Client: Which surface of the target does this minibinder cover?

Consultant: Mostly a face of neighboring strands on a beta-barrel fold lipoprotein from Bacteroidales, against which it lays two helices. All structures and outcomes here are computed predictions, untested by experiment.

Client: The target sequence is: MKKIKLHLFALCATLVLVSCGGSNDDPVFNNTSAVYKVVLEASGDDYTAEAIIINPDNVSIIDETSNTDLKQSSVTEYFSGRKVYITSKEVKVISAQGIILSKSKSGAILKMTVYQDGKEVYQNTVSVPDSENNTKSIQYTNIKN

The starting binder is: MSPKIDRLEKRRKNLKKTLILFFSVFSGGGATDRTKSAFIALFKQLEDISEELLKARSDDDDD

Predicted complex (target, then binder):
């Protein structure tokens, strides 16, 4: 058995114990329910970009760029240029990743901007140079330590 | 289809399922500092696997 599989099983068991424990911990889940918008902007001469959105509240994600309800609460898809995702309703938890790989010597740029009820709460930009280190990523989650 | 890509996609799929279970715990009021740290670590692993997948798929396309 690979160590990774064993690690995942142990983590699942830990998760179950925490859920059953009824901890007197700080109500970490005091995140404000909100509509989240995730904007991903990729640029470069030759790149591949992937968007991953995970939202557990069974709330569908809308591709606002095409005004299409994806009818899924999670997204994993390739994109180019500008892509805008928005939750169809308020959610308590949202997690997003953008990943970019450049095949061009001029590199590529990926920018992620996140809005909570229309207010910017996160922005980051990464640059990918031409080399074996031609892949970069950005992630955001409203779950904070 | 490369066996490496298949294994990485399976690992990514399993990670996404595990992360979704964490969100259910958060909805149930079971989130703790330990639970948040575990989620953040798993979310980082998802990022790492997603980067590895893009690299692996790029290598396949070049061949």
């Amino acid at each position: 058995m690979k160590k990774i599989k064993l690690h995942l099983f142990a983590l699942c068991a830990t998760l179950v114990l925490v859920s059953c424990g009824g901890s007197n911990d700080d109500p970490v889940f005091n995140n404000t329910s909100a509509v989240y918008k995730v904007v991903l902007e990729a640029s470069g001469d030759d790149y591949t970009a992937e968007a991953i959105i995970i939202n557990p509240d069974n709330v569908s994600i809308i591709d606002e760029t095409s005004n299409t309800d994806l009818k899924q609460s999670s997204v994993t898809e390739y994109f180019s240029g500008r892509k805008v995702y928005i939750t169809s309703k308020e959610v308590k938890v949202i997690s997003a990743q953008g990943i970019i790989l450049s095949k061009s010597k001029s590199g590529a740029i990926l920018k992620m901007t996140v809005y909570q009820d229309g207010k910017e709460v996160y922005q980051n930009t990464v640059s990918v140079p031409d080399s074996e280190n031609n892949t970069k990523s950005i992630q955001y989650t409203n779950i904070k330590n | 289809m490369s066996p490496k890509i298949d294994r990485l996609e399976k690992r990514r799929k399993n990670l996404k399922k595990t992360l979704i279970l964490f969100f259910s715990v958060f909805s149930g009021g079971g989130a703790t500092d330990r639970t948040k740290s575990a989620f953040i670590a798993l979310f980082k692993q998802l990022e790492d696997i997603s980067e590895e997948l893009l690299k692996a798929r790029s290598d396949d396309d070049d061949d």

What happens in the first round, with I40Y and L46T?

Consultant: In the binder's second helix, Ile40 rests against target Asn145, and Leu46 against target Gln97. The modelled interaction gets weaker, so the starting design remains the reference, the best so far on which each round builds. The binder shifts, and its Tyr40 reaches target Thr141 and hydrogen-bonds to the backbone of Ile143 and Asn145, while its Thr46 only grazes Gln97. The lost leucine packing may outweigh the new bonds, but either swap could be responsible.

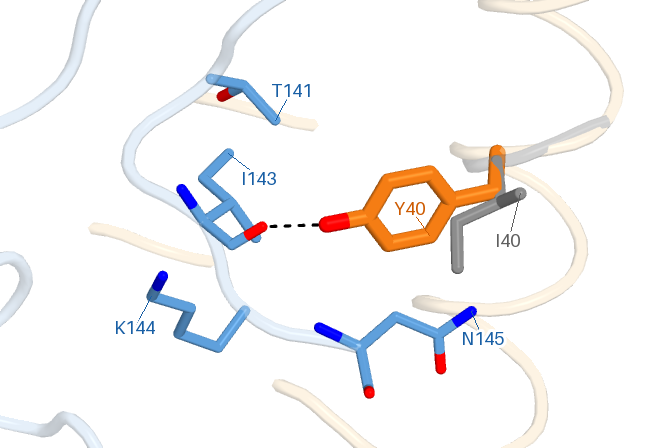
I40Y near target Thr141, Ile143 and Asn145, with the old binder overlaid on the new pose, the old side chain gray, the new orange and target residues blue. Here and below, any dashes link polar atoms that lie close in one sampled model; only those that persist from model to model count as bonds in the text.

Client: And F43M?

Consultant: Binder Phe43, in the second helix, lies across target Ser95, Ala96, Gln97, Gln139 and Thr141. The swap strengthens the modelled interaction, and this design becomes the reference. Met43 keeps the packing with Ser95, Gln139 and Thr141 and a backbone hydrogen bond to Gln97, which gains another from binder Glu47. A slimmer, flexible side chain probably settles better on this largely polar patch.

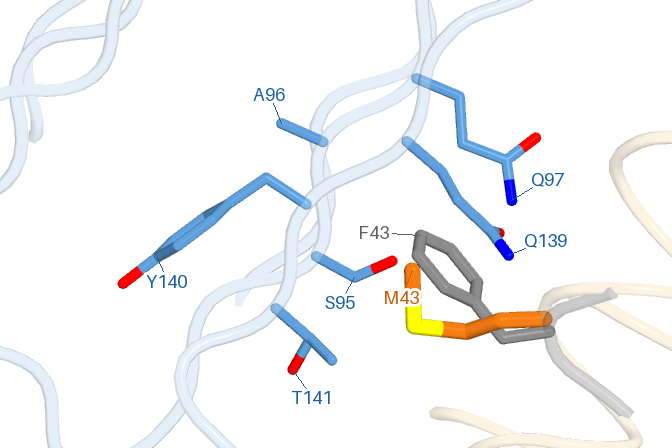
F43M among target Ser95, Gln97, Gln139 and Thr141.

Client: What about K36Y with L54I?

Consultant: Toward opposite ends of that helix, Lys36 touches target Phe29, Ile143 and Asn145, and Leu54 meets target Tyr78, Ile99, Ile100 and Leu101. The modelled interaction weakens, and both are dropped. Tyr36 trades Phe29 for target Pro27 and Lys144, and Ile54 adds target Thr48 and Ala49. However, the pose shifts and binder Met43 leaves target Thr141, so gains at the ends may come at the middle's expense.

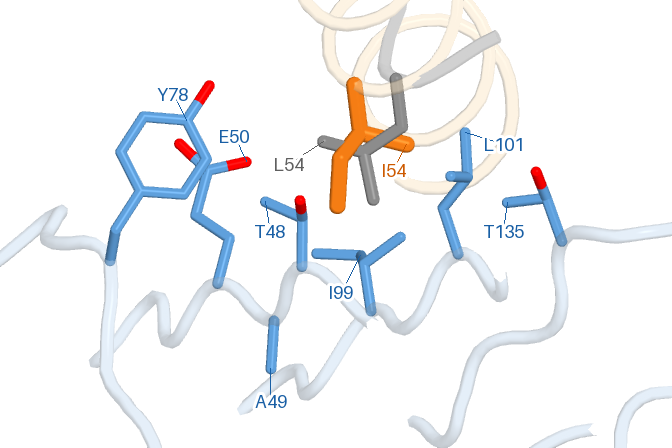
L54I beside target Thr48, Tyr78, Ile99 and Leu101.

Client: Suppose K36Y comes with N14E?

Consultant: Binder Asn14, in the first helix, has no lasting target contact, and Lys36 sits as before. This also gives a weaker modelled interaction than the reference. Glu14 finds no partner, while Tyr36 lies against target Ile143, Lys144 and Asn145. The pose moves again, suggesting that the ring fits awkwardly, though the tyrosine is not tested alone.

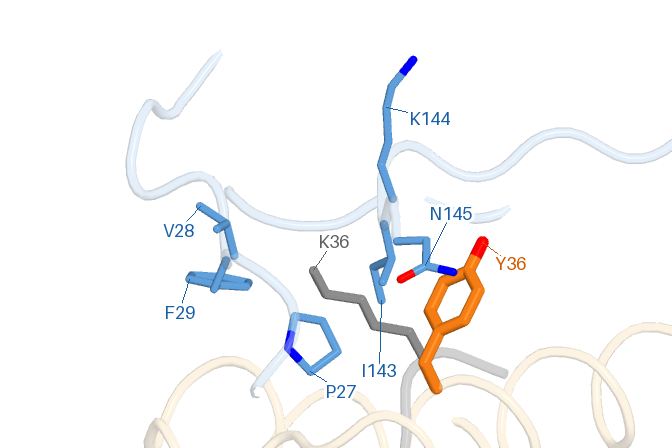
K36Y near target Phe29, Ile143, Lys144 and Asn145.

Client: How do R7S and I40M fare?

Consultant: Arg7, in the binder's first helix, has no steady partner, and its Ile40 now just brushes target Ile143 and Asn145. The modelled interaction comes out weaker, so neither stays. Met40 reaches target Thr141, but binder Phe26 loses target Val93, and binder Glu47 loses its backbone bond to target Gln97. Those losses may matter, as might serine's poorer helix-forming tendency.

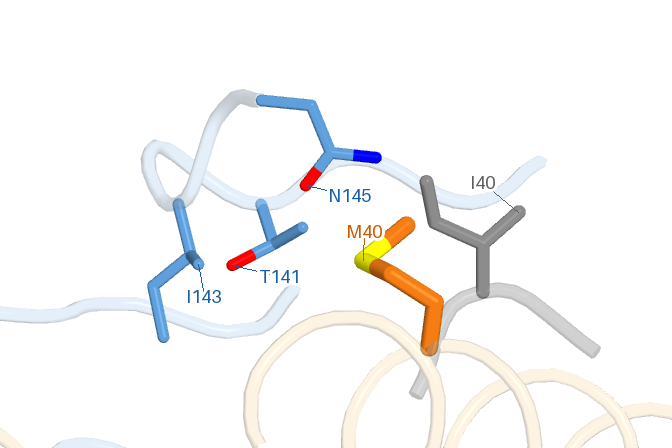
I40M with target Thr141, Ile143 and Asn145.

Client: What does K44D do?

Consultant: Lys44, on the binder's second helix, only skims target Gln139. The modelled interaction is about the same, and the reference stands. Asp44 hydrogen-bonds to Gln139, while binder Lys36 loses target Phe29. The new bond may do little more than replace bonds to water.

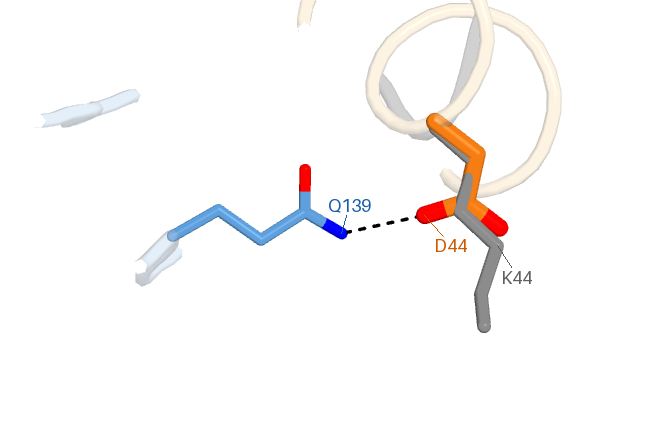
K44D next to target Gln139.

Client: And S24R?

Consultant: Binder Ser24, in the first helix, makes no stable target contact. With arginine the modelled interaction gets weaker, so serine stays. Arg24 finds no partner either, and binder Phe26 slips off target Val93. The contacts offer no clear explanation.

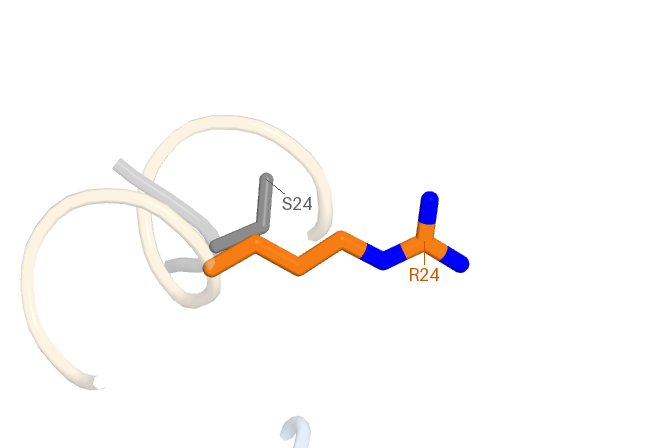
S24R, with no target residue near enough to draw.

Client: What comes of E51Q with K55V?

Consultant: Late in the binder's second helix, Glu51 touches target Ile99, Thr135 and Ser137, hydrogen-bonding to the serine, and Lys55 leans on the same threonine. The modelled interaction hardly changes, and neither swap is kept. Gln51 preserves the contacts and adds a bond to Thr135, while Val55 turns to target Leu101. These uncharged partners seem not to need a charged side chain.

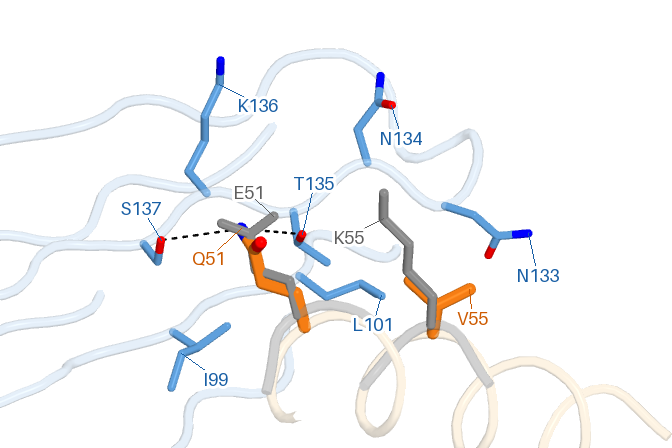
E51Q and K55V by target Ile99, Leu101, Thr135 and Ser137.

Client: How about K44T?

Consultant: Binder Lys44 still has only its glancing contact with target Gln139. The modelled interaction stays roughly level, leaving the reference in place. Thr44 touches Gln139 just as lightly, although binder Lys36 and Lys55 lose some packing. Taken with the aspartate result, this suggests a tolerant position.

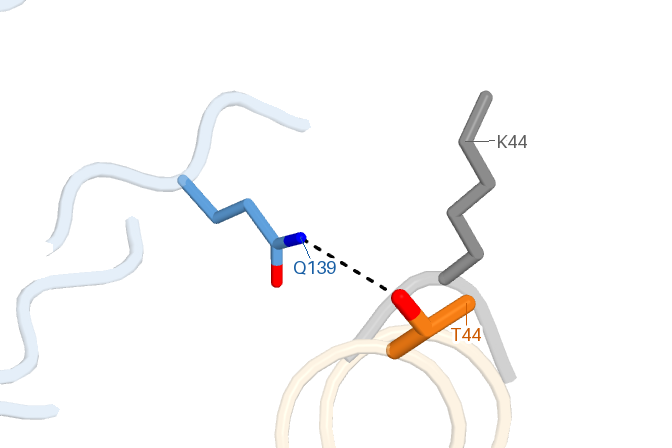
K44T next to target Gln139.

Client: What about G30H together with F39S?

Consultant: Gly30, in the loop between the binder's helices, has no steady contact, and Phe39, in its second helix, presses on target Thr141 and Ile143. The modelled interaction gets much stronger, making this the new reference. Yet His30 scarcely reaches target Val18, and Ser39 only grazes Ile143.

The gains appear along the binder's first helix, where Ile20 now meets target Ile54 and Pro56, and Phe23 adds target Ser95, although binder Phe26 and Lys36 give up some contacts. Removing a bulky ring may let the helices seat better, or replacing glycine may steady the loop. The credit belongs to the pair.

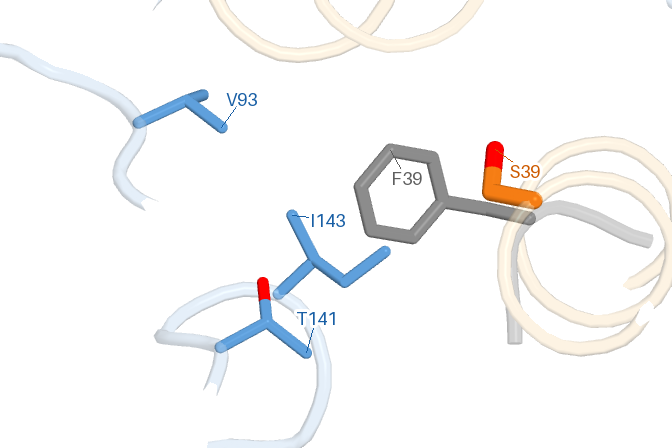
F39S near target Val93, Thr141 and Ile143.

Client: From there, what does S27V do?

Consultant: Ser27, late in the binder's first helix, hydrogen-bonds to target Asp57 and has both packing and a backbone bond with target Lys92. There is little change in the modelled interaction, so serine remains. Val27 instead nestles against target Pro56, Lys92 and Val93, and that nonpolar contact apparently compensates for the lost bonds.

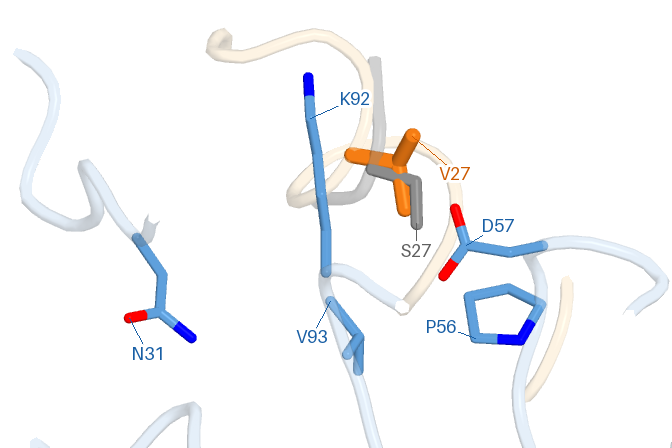
S27V among target Pro56, Asp57, Lys92 and Val93.

Client: And S27V combined with E47A?

Consultant: Binder Ser27 starts with the same partners, and Glu47, in the second helix, rests on target Ser137. Again the modelled interaction holds about steady, and the reference is unchanged. Val27 packs as before, while Ala47 touches target Gln139 and makes a backbone bond to target Gln97. Binder Glu51 picks up packing against Ser137, perhaps covering for the missing side chain.

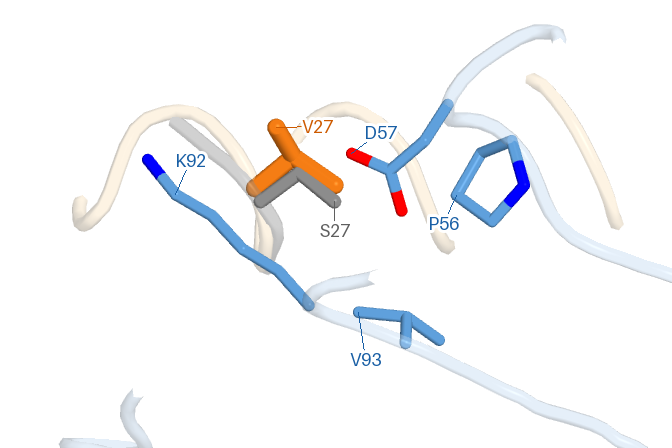
S27V by target Pro56, Asp57, Lys92 and Val93, with the old binder overlaid on the new pose.

Client: What happens with S24T?

Consultant: In this reference, binder Ser24 lightly touches target Pro56. The modelled interaction is much the same, and the swap is not adopted. Thr24 has the same faint contact, so its extra methyl group probably finds little to grip.

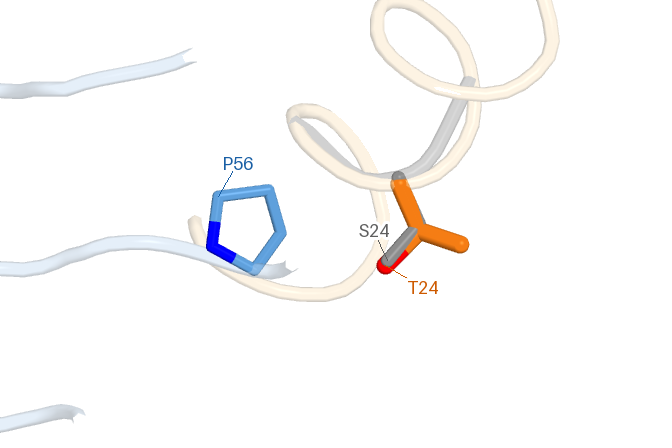
S24T beside target Pro56.

Client: How does the round with L46W and K55R go?

Consultant: Binder Leu46 sits against target Ile52 and Gln97, and binder Lys55 against target Leu101 and Thr135. The pair weakens the modelled interaction and is discarded. Arg55 keeps lysine's partners, but Trp46 exchanges Gln97 for target Ile54. Despite new hydrogen bonds elsewhere, binder Ile20 loses Ile54, and binder Lys16 and Met43 lose their bonds to target Thr76 and Gln97, respectively. The large indole may crowd the first helix, though its effect is not isolated.

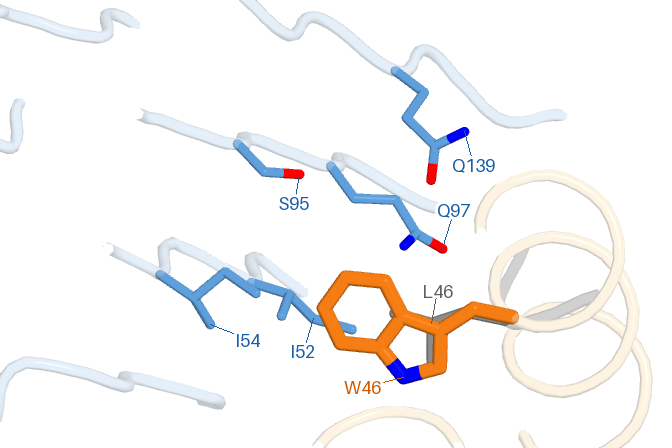
L46W near target Ile52, Ile54 and Gln97.

Client: What about F23Q with K36Y?

Consultant: Phe23, in the binder's first helix, covers target Ile54, Pro56, Val93, Ser95 and Ile143, while binder Lys36 touches target Lys144. The result is a weaker modelled interaction, so the reference stays. Gln23 lets go of Ile54 and Ser95, Tyr36 adds target Ile143 and Asn145, and the binder's loop loses its hold on target Asp25 and Val28. Polar glutamine likely suits this greasy patch poorly, but the tyrosine may share the blame.

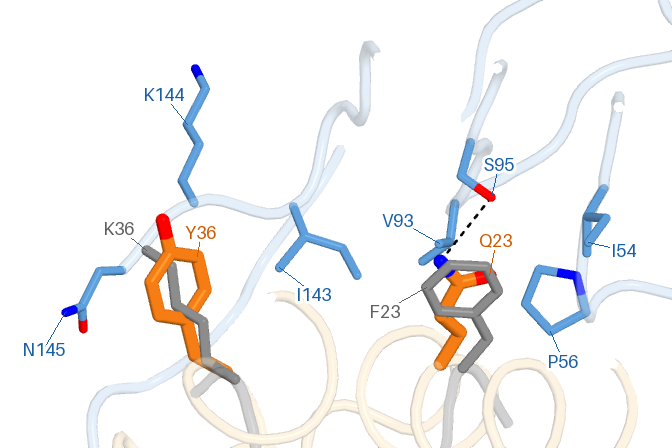
F23Q and K36Y with target Ile54, Pro56, Val93, Ile143 and Lys144.

Client: And K55Q?

Consultant: Binder Lys55 contacts target Leu101 and Thr135. The modelled interaction is essentially unchanged, and lysine is retained. Gln55 keeps only Leu101, and binder Glu51 loses its bond to Thr135, suggesting that neither contact with that threonine is essential.

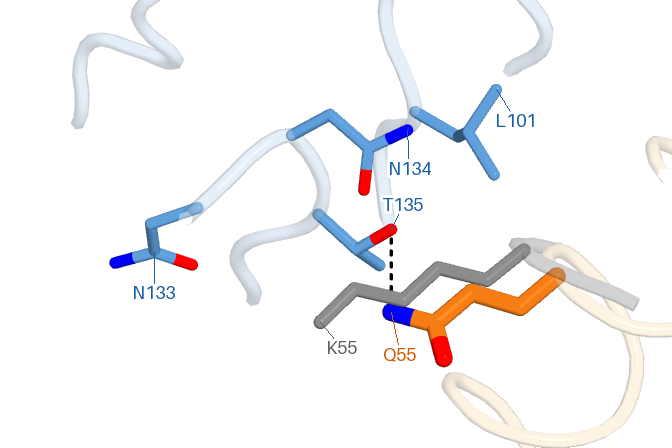
K55Q near target Leu101, Asn133 and Thr135.

Client: Which design is best overall?

Consultant: The one carrying F43M, G30H and F39S, whose modelled interaction is far stronger than at the start, with a confidently predicted interface. Its sequence is: MSPKIDRLEKRRKNLKKTLILFFSVFSGGHATDRTKSASIALMKQLEDISEELLKARSDDDDD

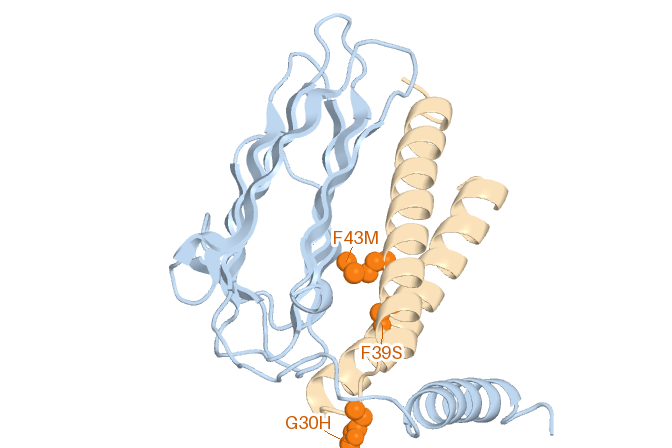
The final complex, with the target pale blue, the binder pale orange and the side chains changed by G30H, F39S and F43M as orange spheres.

Client: So what does this target want from a binder?

Consultant: The predictions favor nonpolar side chains along the strands: binder Ile20 and Phe23 over target Ile54 and Pro56, binder Leu46 on target Ile52 and Gln97, and binder Leu54 among target Tyr78, Ile99 and Leu101. They prefer flexible methionine to phenylalanine at binder position 43, and a small serine at 39 paired with histidine at 30. Salt bridges from binder Arg12 and Asp61 to target Glu50 and Lys103 accompany this packing, though no swap tests them.

Binder positions 27, 44, 47, 51 and 55 tolerate the swaps tried. The predictions argue against arginine at 24 and, less certainly because these swaps come in pairs, against large rings at 36, 40 and 46, methionine at 40, isoleucine at 54, and polar replacements at 23 and 46. Overall, they favor side chains that let both helices sit well over those that merely add contacts of their own.